Mutations at the interface between a nanobody and a DUF4241 protein

The target is a DUF4241 domain-containing protein from Massilimicrobiota.

Target sequence: MNNIEKITKRDNVEYIGDIELDKECTVSDPCYNMETWCMCKLKDMLPGNYHCFIKKNNDGLVSTLYIYHEKYIREPKTMIDFVSVDSGQAGFYDSDYFIKTRGKDDEEWKWYKEICSLTYHSDSSELTGGTKDKKCCVSSSGDGDGSYPLFIHKNTKGQIVSACIQYL

Starting nanobody, numbered sequentially along the chain: QVQLVESGGGLVQPGGSLRLSCAASRSDLSGLVMGWYRQAPGKERESVASHGTRGNTYYADSVKGRFTISRDNAKNTVYLQMNSLKPEDTAVYYCTTYDRDTHRESWGQGTQVTVSS

Predicted complex (target, then binder):
Amino acid sequence: MNNIEKITKRDNVEYIGDIELDKECTVSDPCYNMETWCMCKLKDMLPGNYHCFIKKNNDGLVSTLYIYHEKYIREPKTMIDFVSVDSGQAGFYDSDYFIKTRGKDDEEWKWYKEICSLTYHSDSSELTGGTKDKKCCVSSSGDGDGSYPLFIHKNTKGQIVSACIQYL
Amino acid sequence: QVQLVESGGGLVQPGGSLRLSCAASRSDLSGLVMGWYRQAPGKERESVASHGTRGNTYYADSVKGRFTISRDNAKNTVYLQMNSLKPEDTAVYYCTTYDRDTHRESWGQGTQVTVSS
Repeated sequence: MNNIEKITKRDNVEYIGDIELDKECTVSDPCYNMETWCMCKLKDMLPGNYHCFIKKNNDGLVSTLYIYHEKYIREPKTMIDFVSVDSGQAGFYDSDYFIKTRGKDDEEWKWYKEICSLTYHSDSSELTGGTKDKKCCVSSSGDGDGSYPLFIHKNTKGQIVSACIQYL
Repeated sequence: QVQLVESGGGLVQPGGSLRLSCAASRSDLSGLVMGWYRQAPGKERESVASHGTRGNTYYADSVKGRFTISRDNAKNTVYLQMNSLKPEDTAVYYCTTYDRDTHRESWGQGTQVTVSS
């Protein structure tokens, strides 16, 4: 059984795609376009491909957004920081990607509007998540705006191999 | 690096209370996310409670309503008040910090809490 299948066997966990990360990951609400106290940075990521998942509660709200390096399944249980949310969503981004898309070149909020279409499907009124450009994953943030714990797990070399934002 | 020293652990009966203290070597705690982890025998470490730089708090579901984290910046100390203790709270409790500016974490050596009749 592959690692995606092992993780999706967990209750209410859905696979939403893959992203490629280098050593630094930005964790933020996509509405922010510069470094603020609202953003988190994860340094010392194990570079590579990450499987992304959401967990929903019984009301259909996204309760957690996860990323796992493709070779790891260990749940992130080390709380390190809080992620601030002002647009009802948050995500994990390759840091260079985030600077180039949200930080510098998001004319008329084009990228941001595309992100919003991944976290809320107006046709079904579904709060959900998705991936974009193989460089970011985002989800709606449970009840919406707030401040949410960020968890990680490190391998024996001290590299981060999984992380999650726990909304509910 | 921040040096952390825990105290206040011990043996207590179910339903009892303990207050853990964590003294930090740093005189300014304002940039630190501070928290408590625990590790029971044969289990992974888990986060118990955390106190953010802006006063926001996190509690694990298993302790919510029973445990309270607080900090006293004048004494460079963080506390974990543990009420209504249960046998499943038995673990080594570690004080932790995460520095949001340097992205470095620090851990104490741990203090044993045993809840047993």

All structures and effects described here come from computation, and none has been measured in an experiment.

The first step is Y58->A in the nanobody's CDR2, where the tyrosine lies against M79, F82, P149 and F151 of the target. The modelled interface deteriorates sharply, and the starting sequence remains the working design. With alanine, the nanobody can no longer be placed reliably on the target. These target residues form a hydrophobic patch, and a methyl group is probably far too small to cover it.

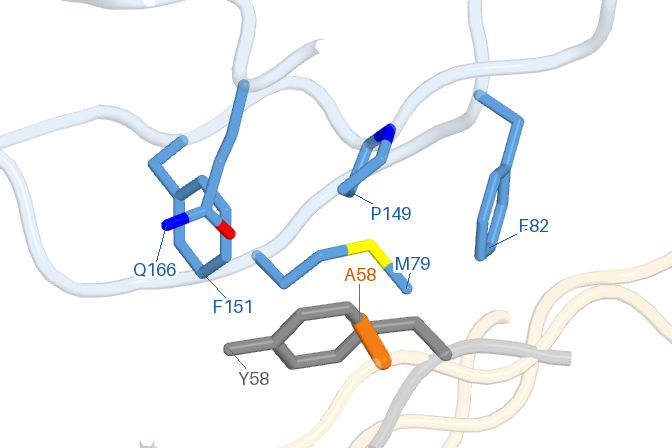
Y58->A, with the old side chain in gray, the new one in orange, and target residues M79, F82, P149 and F151 in blue. Each close-up shows one of several predicted models, with close polar atoms joined by dashes; the text counts only contacts that most of the models share.

In CDR3, R100->L replaces an arginine that rests against the target's D81, forms a salt bridge with it and hydrogen-bonds to the target backbone at W37 and M39. The result is a large predicted loss. Leucine still touches D81, but the salt bridge and hydrogen bonds are gone, and the nanobody's S47 and Y58 lose their contacts with target M79. An acidic side chain near backbone carbonyls suits a guanidinium group, which offers both charge and hydrogen-bond donors. Leucine offers neither, which likely explains the loss.

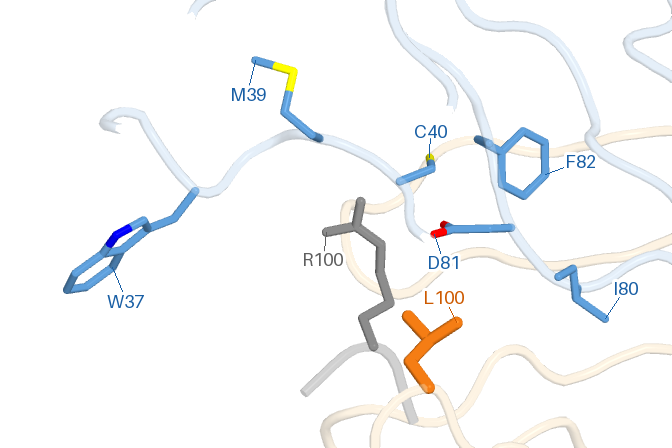
R100->L beside target residues W37, M39 and D81.

The mutation N56->E alters a CDR2 residue that touches the target's F82 and hydrogen-bonds to its S147. This variant is predicted to bind better, and it becomes the working design. Glutamate keeps the F82 contact and gives up the hydrogen bond, while the nanobody's Y98 gains one to the backbone of target K41. The glutamate forms no salt bridge, so its own contacts do not explain the gain. A small shift in the nanobody's seating or a longer-range effect of the charge may contribute.

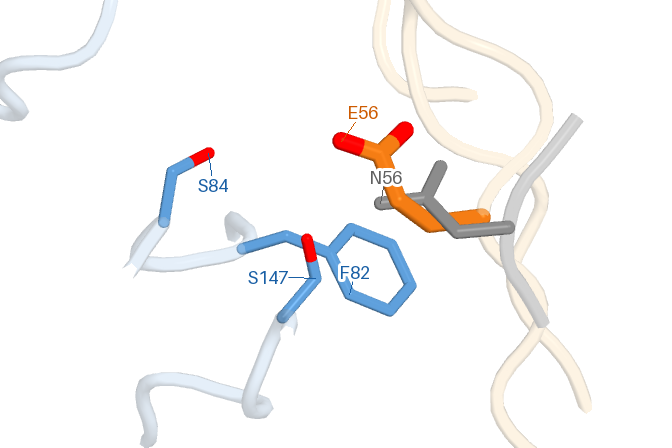
N56->E with target residues F82, S84 and S147.

At the same position, E56->R reverses the charge of the side chain lying against target F82. The change is expected to reduce affinity greatly, so E56 stays. No dependable bound arrangement emerges, leaving no new contacts to examine. The order of preference, glutamate over asparagine over arginine, would fit a site that favors negative charge, although the bulk of arginine could also be responsible.

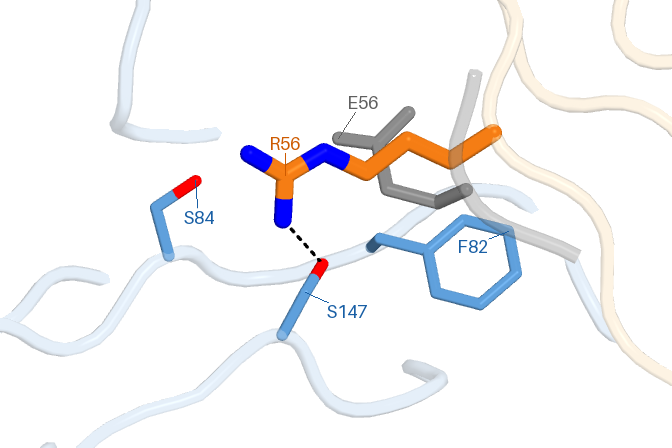
E56->R with target residues F82, S84 and S147.

With Y58->S, a small polar residue takes the place of the nanobody tyrosine covering target M79, F82, P149 and F151. A large loss is predicted. Serine reaches F82 and P149 but neither M79 nor F151, and the nanobody's S47 and Y98 lose hydrogen bonds to the target backbone. A new salt bridge from nanobody E44 to target K77 does not compensate. A hydroxyl group without the ring seems to be of little use on this nonpolar surface.

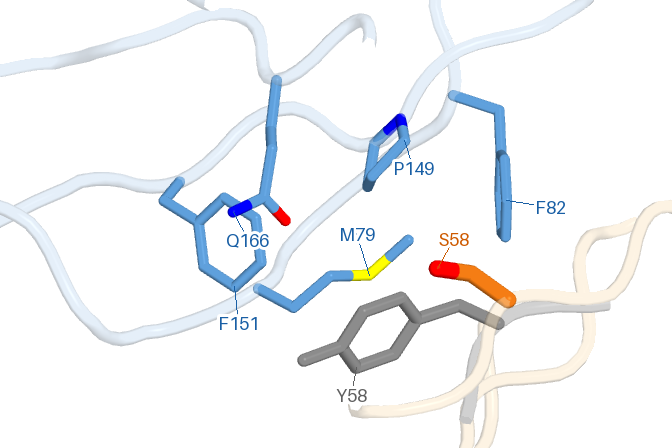
Y58->S facing M79, F82, P149 and F151 of the target.

The next step, Y98->E, concerns a CDR3 tyrosine that contacts the target's I80 and D81 and hydrogen-bonds to the backbone of its K41. The modelled interface deteriorates. Glutamate retains only the I80 contact, and the nanobody's V33, Y37 and S47 also lose contacts, although its E56 and D101 gain some. The likely costs are the missing ring surface and a negative charge placed near the target's acidic D81.

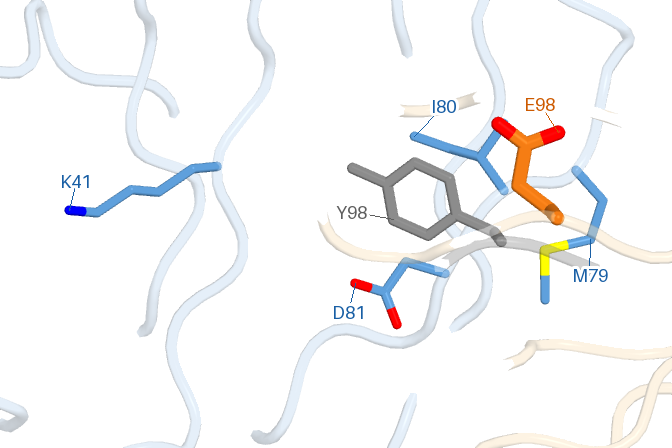
Y98->E among target residues K41, M79, I80 and D81.

Y58->R puts a long, charged side chain where the CDR2 tyrosine meets target M79, F82, P149 and F151. The nanobody is predicted to bind much worse. Arginine extends to F82, P149 and F151 but misses M79, and the hydrogen bond from nanobody S47 to the M79 backbone disappears. Reach alone appears insufficient, perhaps because a charged group is costly to remove from water and lay against hydrophobic residues.

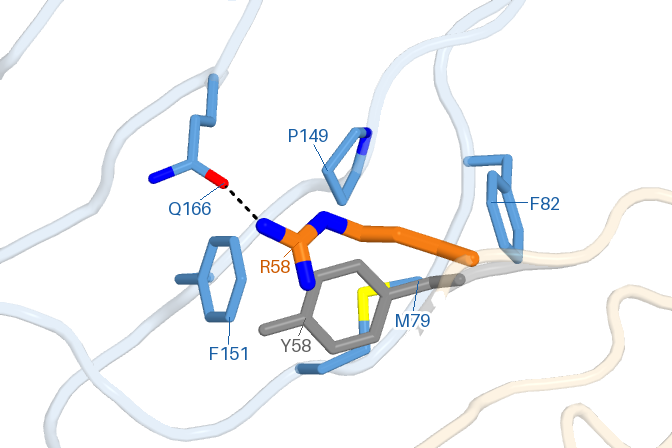
Y58->R facing M79, F82, P149 and F151 of the target.

Toward the end of CDR3, E105->H replaces a glutamate that forms a salt bridge with the target's K154. This mutation is expected to reduce affinity substantially. Histidine touches target I80 instead, and the salt bridge is lost with no other change in contacts. Since histidine is mostly uncharged at neutral pH, the simplest inference is that the charge pair matters much more than the new contact.

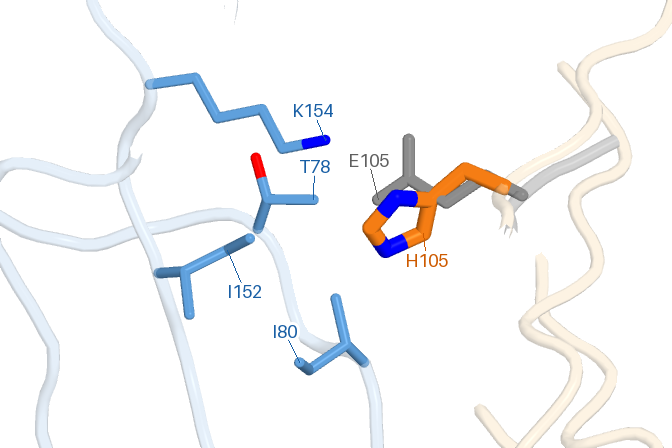
E105->H near target residues T78, I80, I152 and K154.

Y98->D introduces a short acid in place of the CDR3 tyrosine that lies along target I80 and D81 and bonds to the K41 backbone. Here the modelled interface deteriorates severely. Aspartate touches only I80. Nearby in the loop, R100 loses its hydrogen bond to target W37 and H103 its contact with target K41. Aspartate has even less nonpolar surface than glutamate, and this, together with the disturbance of its neighbors, may explain why it fares worse.

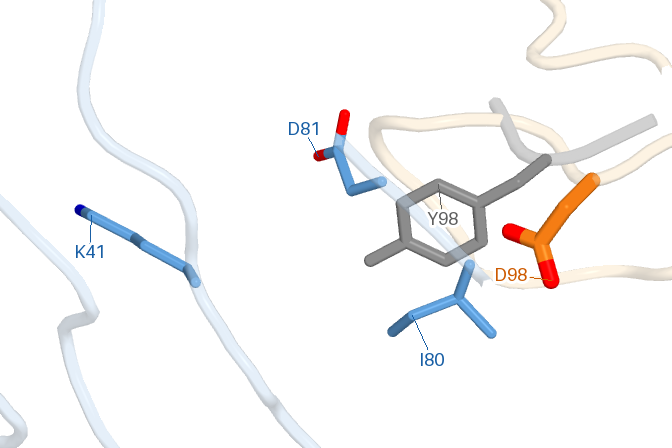
Y98->D beside target residues K41, I80 and D81.

The mutation Y58->I sets a branched aliphatic residue at the CDR2 position that contacts target M79, F82, P149 and F151. The predicted loss is large. Isoleucine meets only F82 and P149, and nanobody S47 again loses its hydrogen bond to the target's M79 backbone. Hydrophobicity by itself does not seem to satisfy this patch, which probably calls for a broader, flatter side chain.

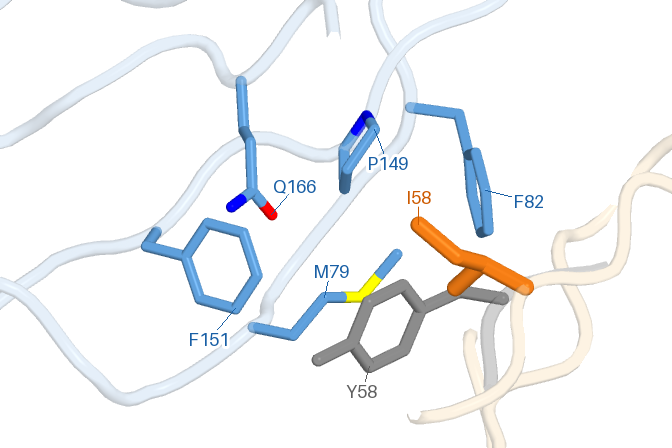
Y58->I facing M79, F82, P149 and F151 of the target.

In CDR3, H103->I exchanges a histidine that leans on the target's K41 and K43 and hydrogen-bonds to the K41 backbone. The variant is predicted to bind worse. Isoleucine keeps the K43 contact but no longer engages K41 at all. Its side chain can lie along the carbon stem of a lysine but cannot form a hydrogen bond, which plausibly accounts for the difference.

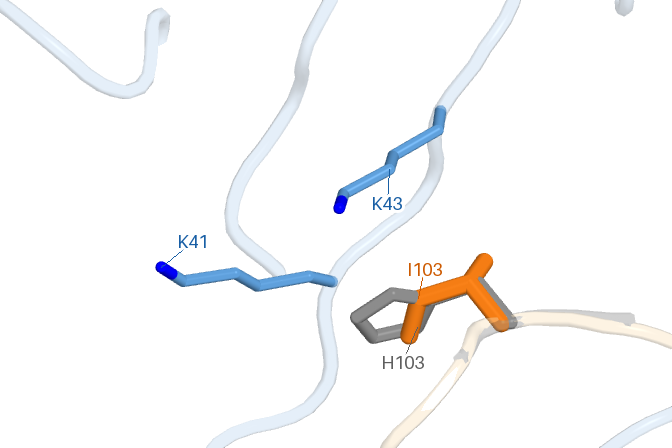
H103->I with target residues K41 and K43.

Y58->W substitutes an indole for the nanobody's phenol ring over target M79, F82, P149 and F151. The modelled interface improves, and W58 joins E56 in the working design. Tryptophan touches the same target residues as tyrosine, so the gain involves no new partner. Its larger aromatic face probably covers the patch more completely, a reading consistent with the losses predicted for alanine, serine, arginine and isoleucine.

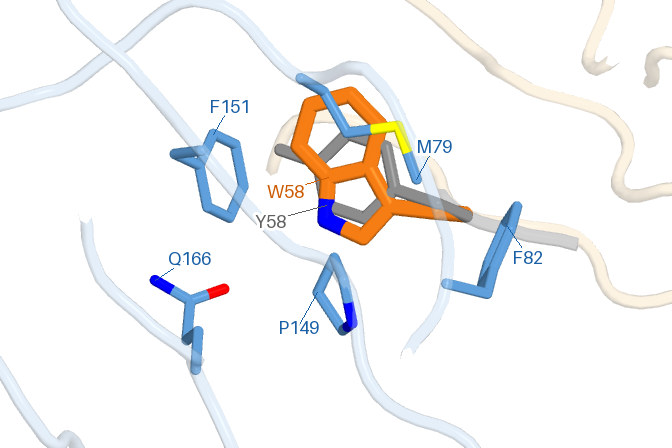
Y58->W facing M79, F82, P149 and F151 of the target.

Also in CDR2, S50->K lengthens a small residue that sits against the target's M79 and F82. A large predicted loss follows. The nanobody adopts a different placement, in which the lysine touches target W37 and F82, forms a salt bridge with D81 and hydrogen-bonds to the F82 backbone. The original arrangement probably has no room for so long a side chain. Attractive contacts at one residue can be a poor trade if the rest of the binder must move to allow them.

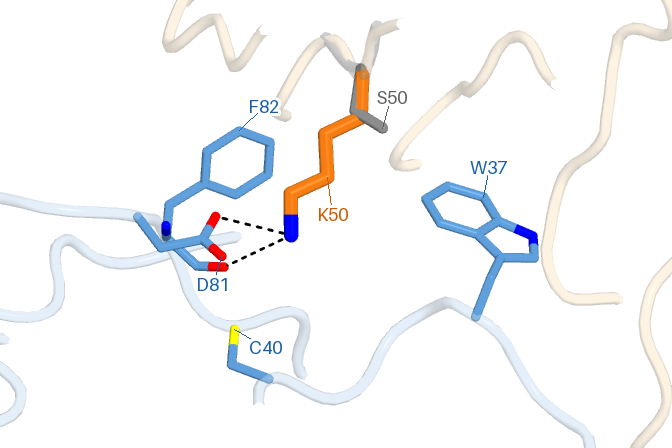
S50->K, with the old binder laid onto the new pose, near target residues W37, C40, D81 and F82.

Y98->I places an aliphatic side chain where the CDR3 tyrosine meets target I80, D81 and the backbone of K41. The mutation is expected to reduce affinity. Isoleucine holds on to I80 alone, and the nanobody's V33 trades its contacts with target D81 and F82 for one with I80. New polar contacts from nanobody E44 and D101 do not make up the difference. Because isoleucine is uncharged, the earlier losses with acids here probably reflect the missing tyrosine side chain as well as the added charge.

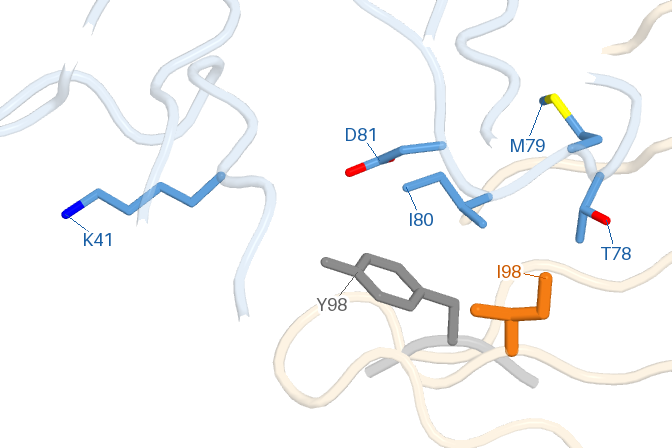
Y98->I among target residues K41, T78, M79, I80 and D81.

With W58->V, valine replaces the nanobody tryptophan spanning target M79, F82, P149 and F151. This design is predicted to bind far worse. Valine contacts M79, F82 and P149 but not F151, and the hydrogen bond between nanobody S47 and the target backbone is lost. A small side chain can touch much of the patch while presumably burying little of it.

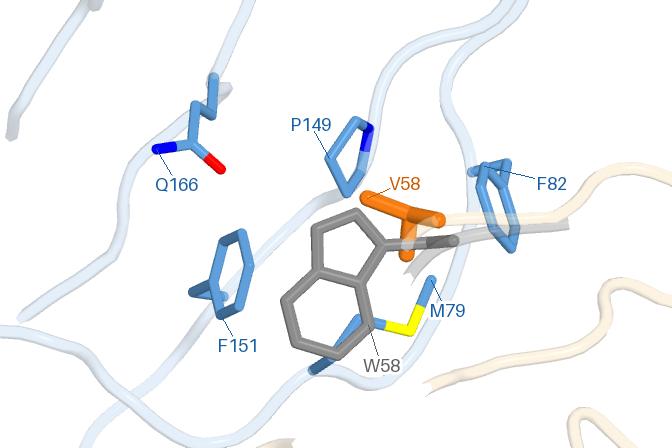
W58->V facing M79, F82, P149 and F151 of the target.

W58->L exchanges the same tryptophan, in contact with target M79, F82, P149 and F151, for leucine. The modelled interface deteriorates markedly. Leucine reaches only F82 and P149, while the framework residues Y37 and S47 lose contacts with target T78 and M79, respectively. As with isoleucine and valine, the likely shortcoming is the lack of a broad aromatic face.

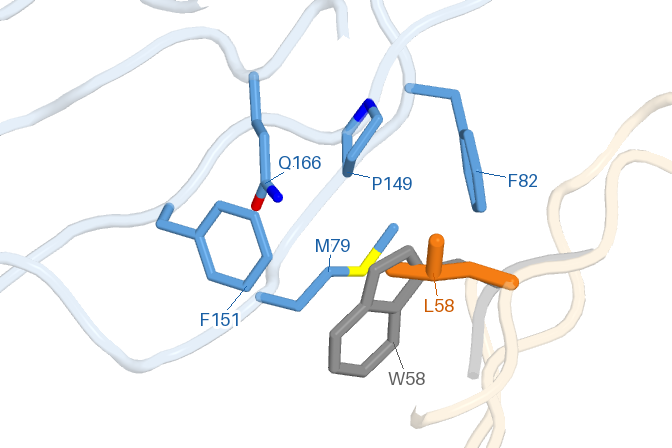
W58->L facing M79, F82, P149 and F151 of the target.

Y98->F removes the hydroxyl from the CDR3 tyrosine that hydrogen-bonds to the target's K41 backbone and rests on its I80 and D81. Predicted binding is essentially unchanged, and the working design keeps tyrosine. Phenylalanine loses the hydrogen bond but preserves the contacts with both I80 and D81, which glutamate, aspartate and isoleucine do not. This suggests that the ring supplies most of the value at this position and the hydrogen bond little.

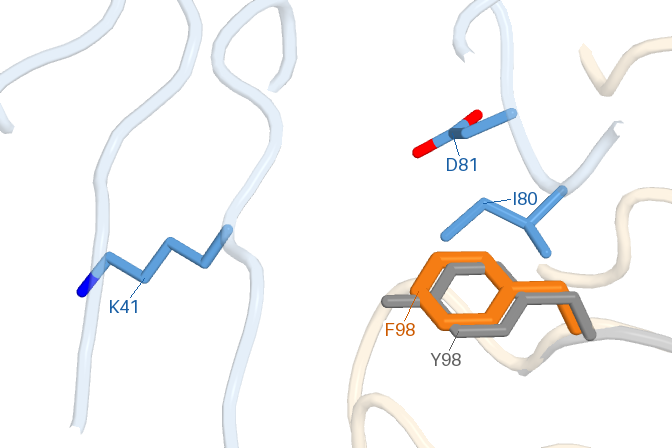
Y98->F beside target residues K41, I80 and D81.

The best design overall carries N56->E and Y58->W. It is predicted to bind far better than the starting nanobody, and its interface is modelled with confidence.

Final sequence: QVQLVESGGGLVQPGGSLRLSCAASRSDLSGLVMGWYRQAPGKERESVASHGTRGETWYADSVKGRFTISRDNAKNTVYLQMNSLKPEDTAVYYCTTYDRDTHRESWGQGTQVTVSS

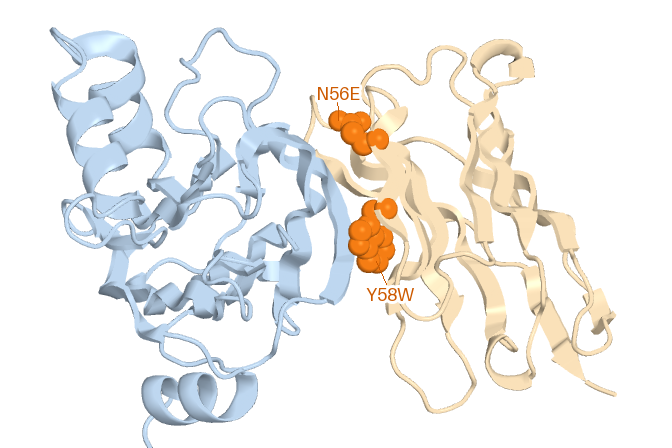
The whole final complex, with the target in pale blue, the nanobody in pale orange and its changed side chains, E56 and W58, as orange spheres.

The predictions favor a binder that covers the target's stretch from T78 to F82 with aromatic rings and adds matched charges around them. Nanobody position 58 needs a large aromatic side chain over target M79, F82, P149 and F151, with tryptophan preferred to tyrosine. Position 98 needs a ring against target I80 and D81, and tyrosine and phenylalanine serve about equally. Glutamate is the best residue tried at position 56, although the contacts do not show why.

Among the polar contacts, the predictions favor nanobody R100 for the target's D81 and the backbone at W37 and M39, E105 for its K154, and H103 for its K41 and K43, though each preference rests on a single substitution. Nanobody position 50 probably needs to stay small. The changes to avoid in the binder are small, aliphatic or positively charged residues at 58, acidic or aliphatic residues at 98, long basic side chains at 50 and 56, and the removal of the salt bridges at 100 and 105.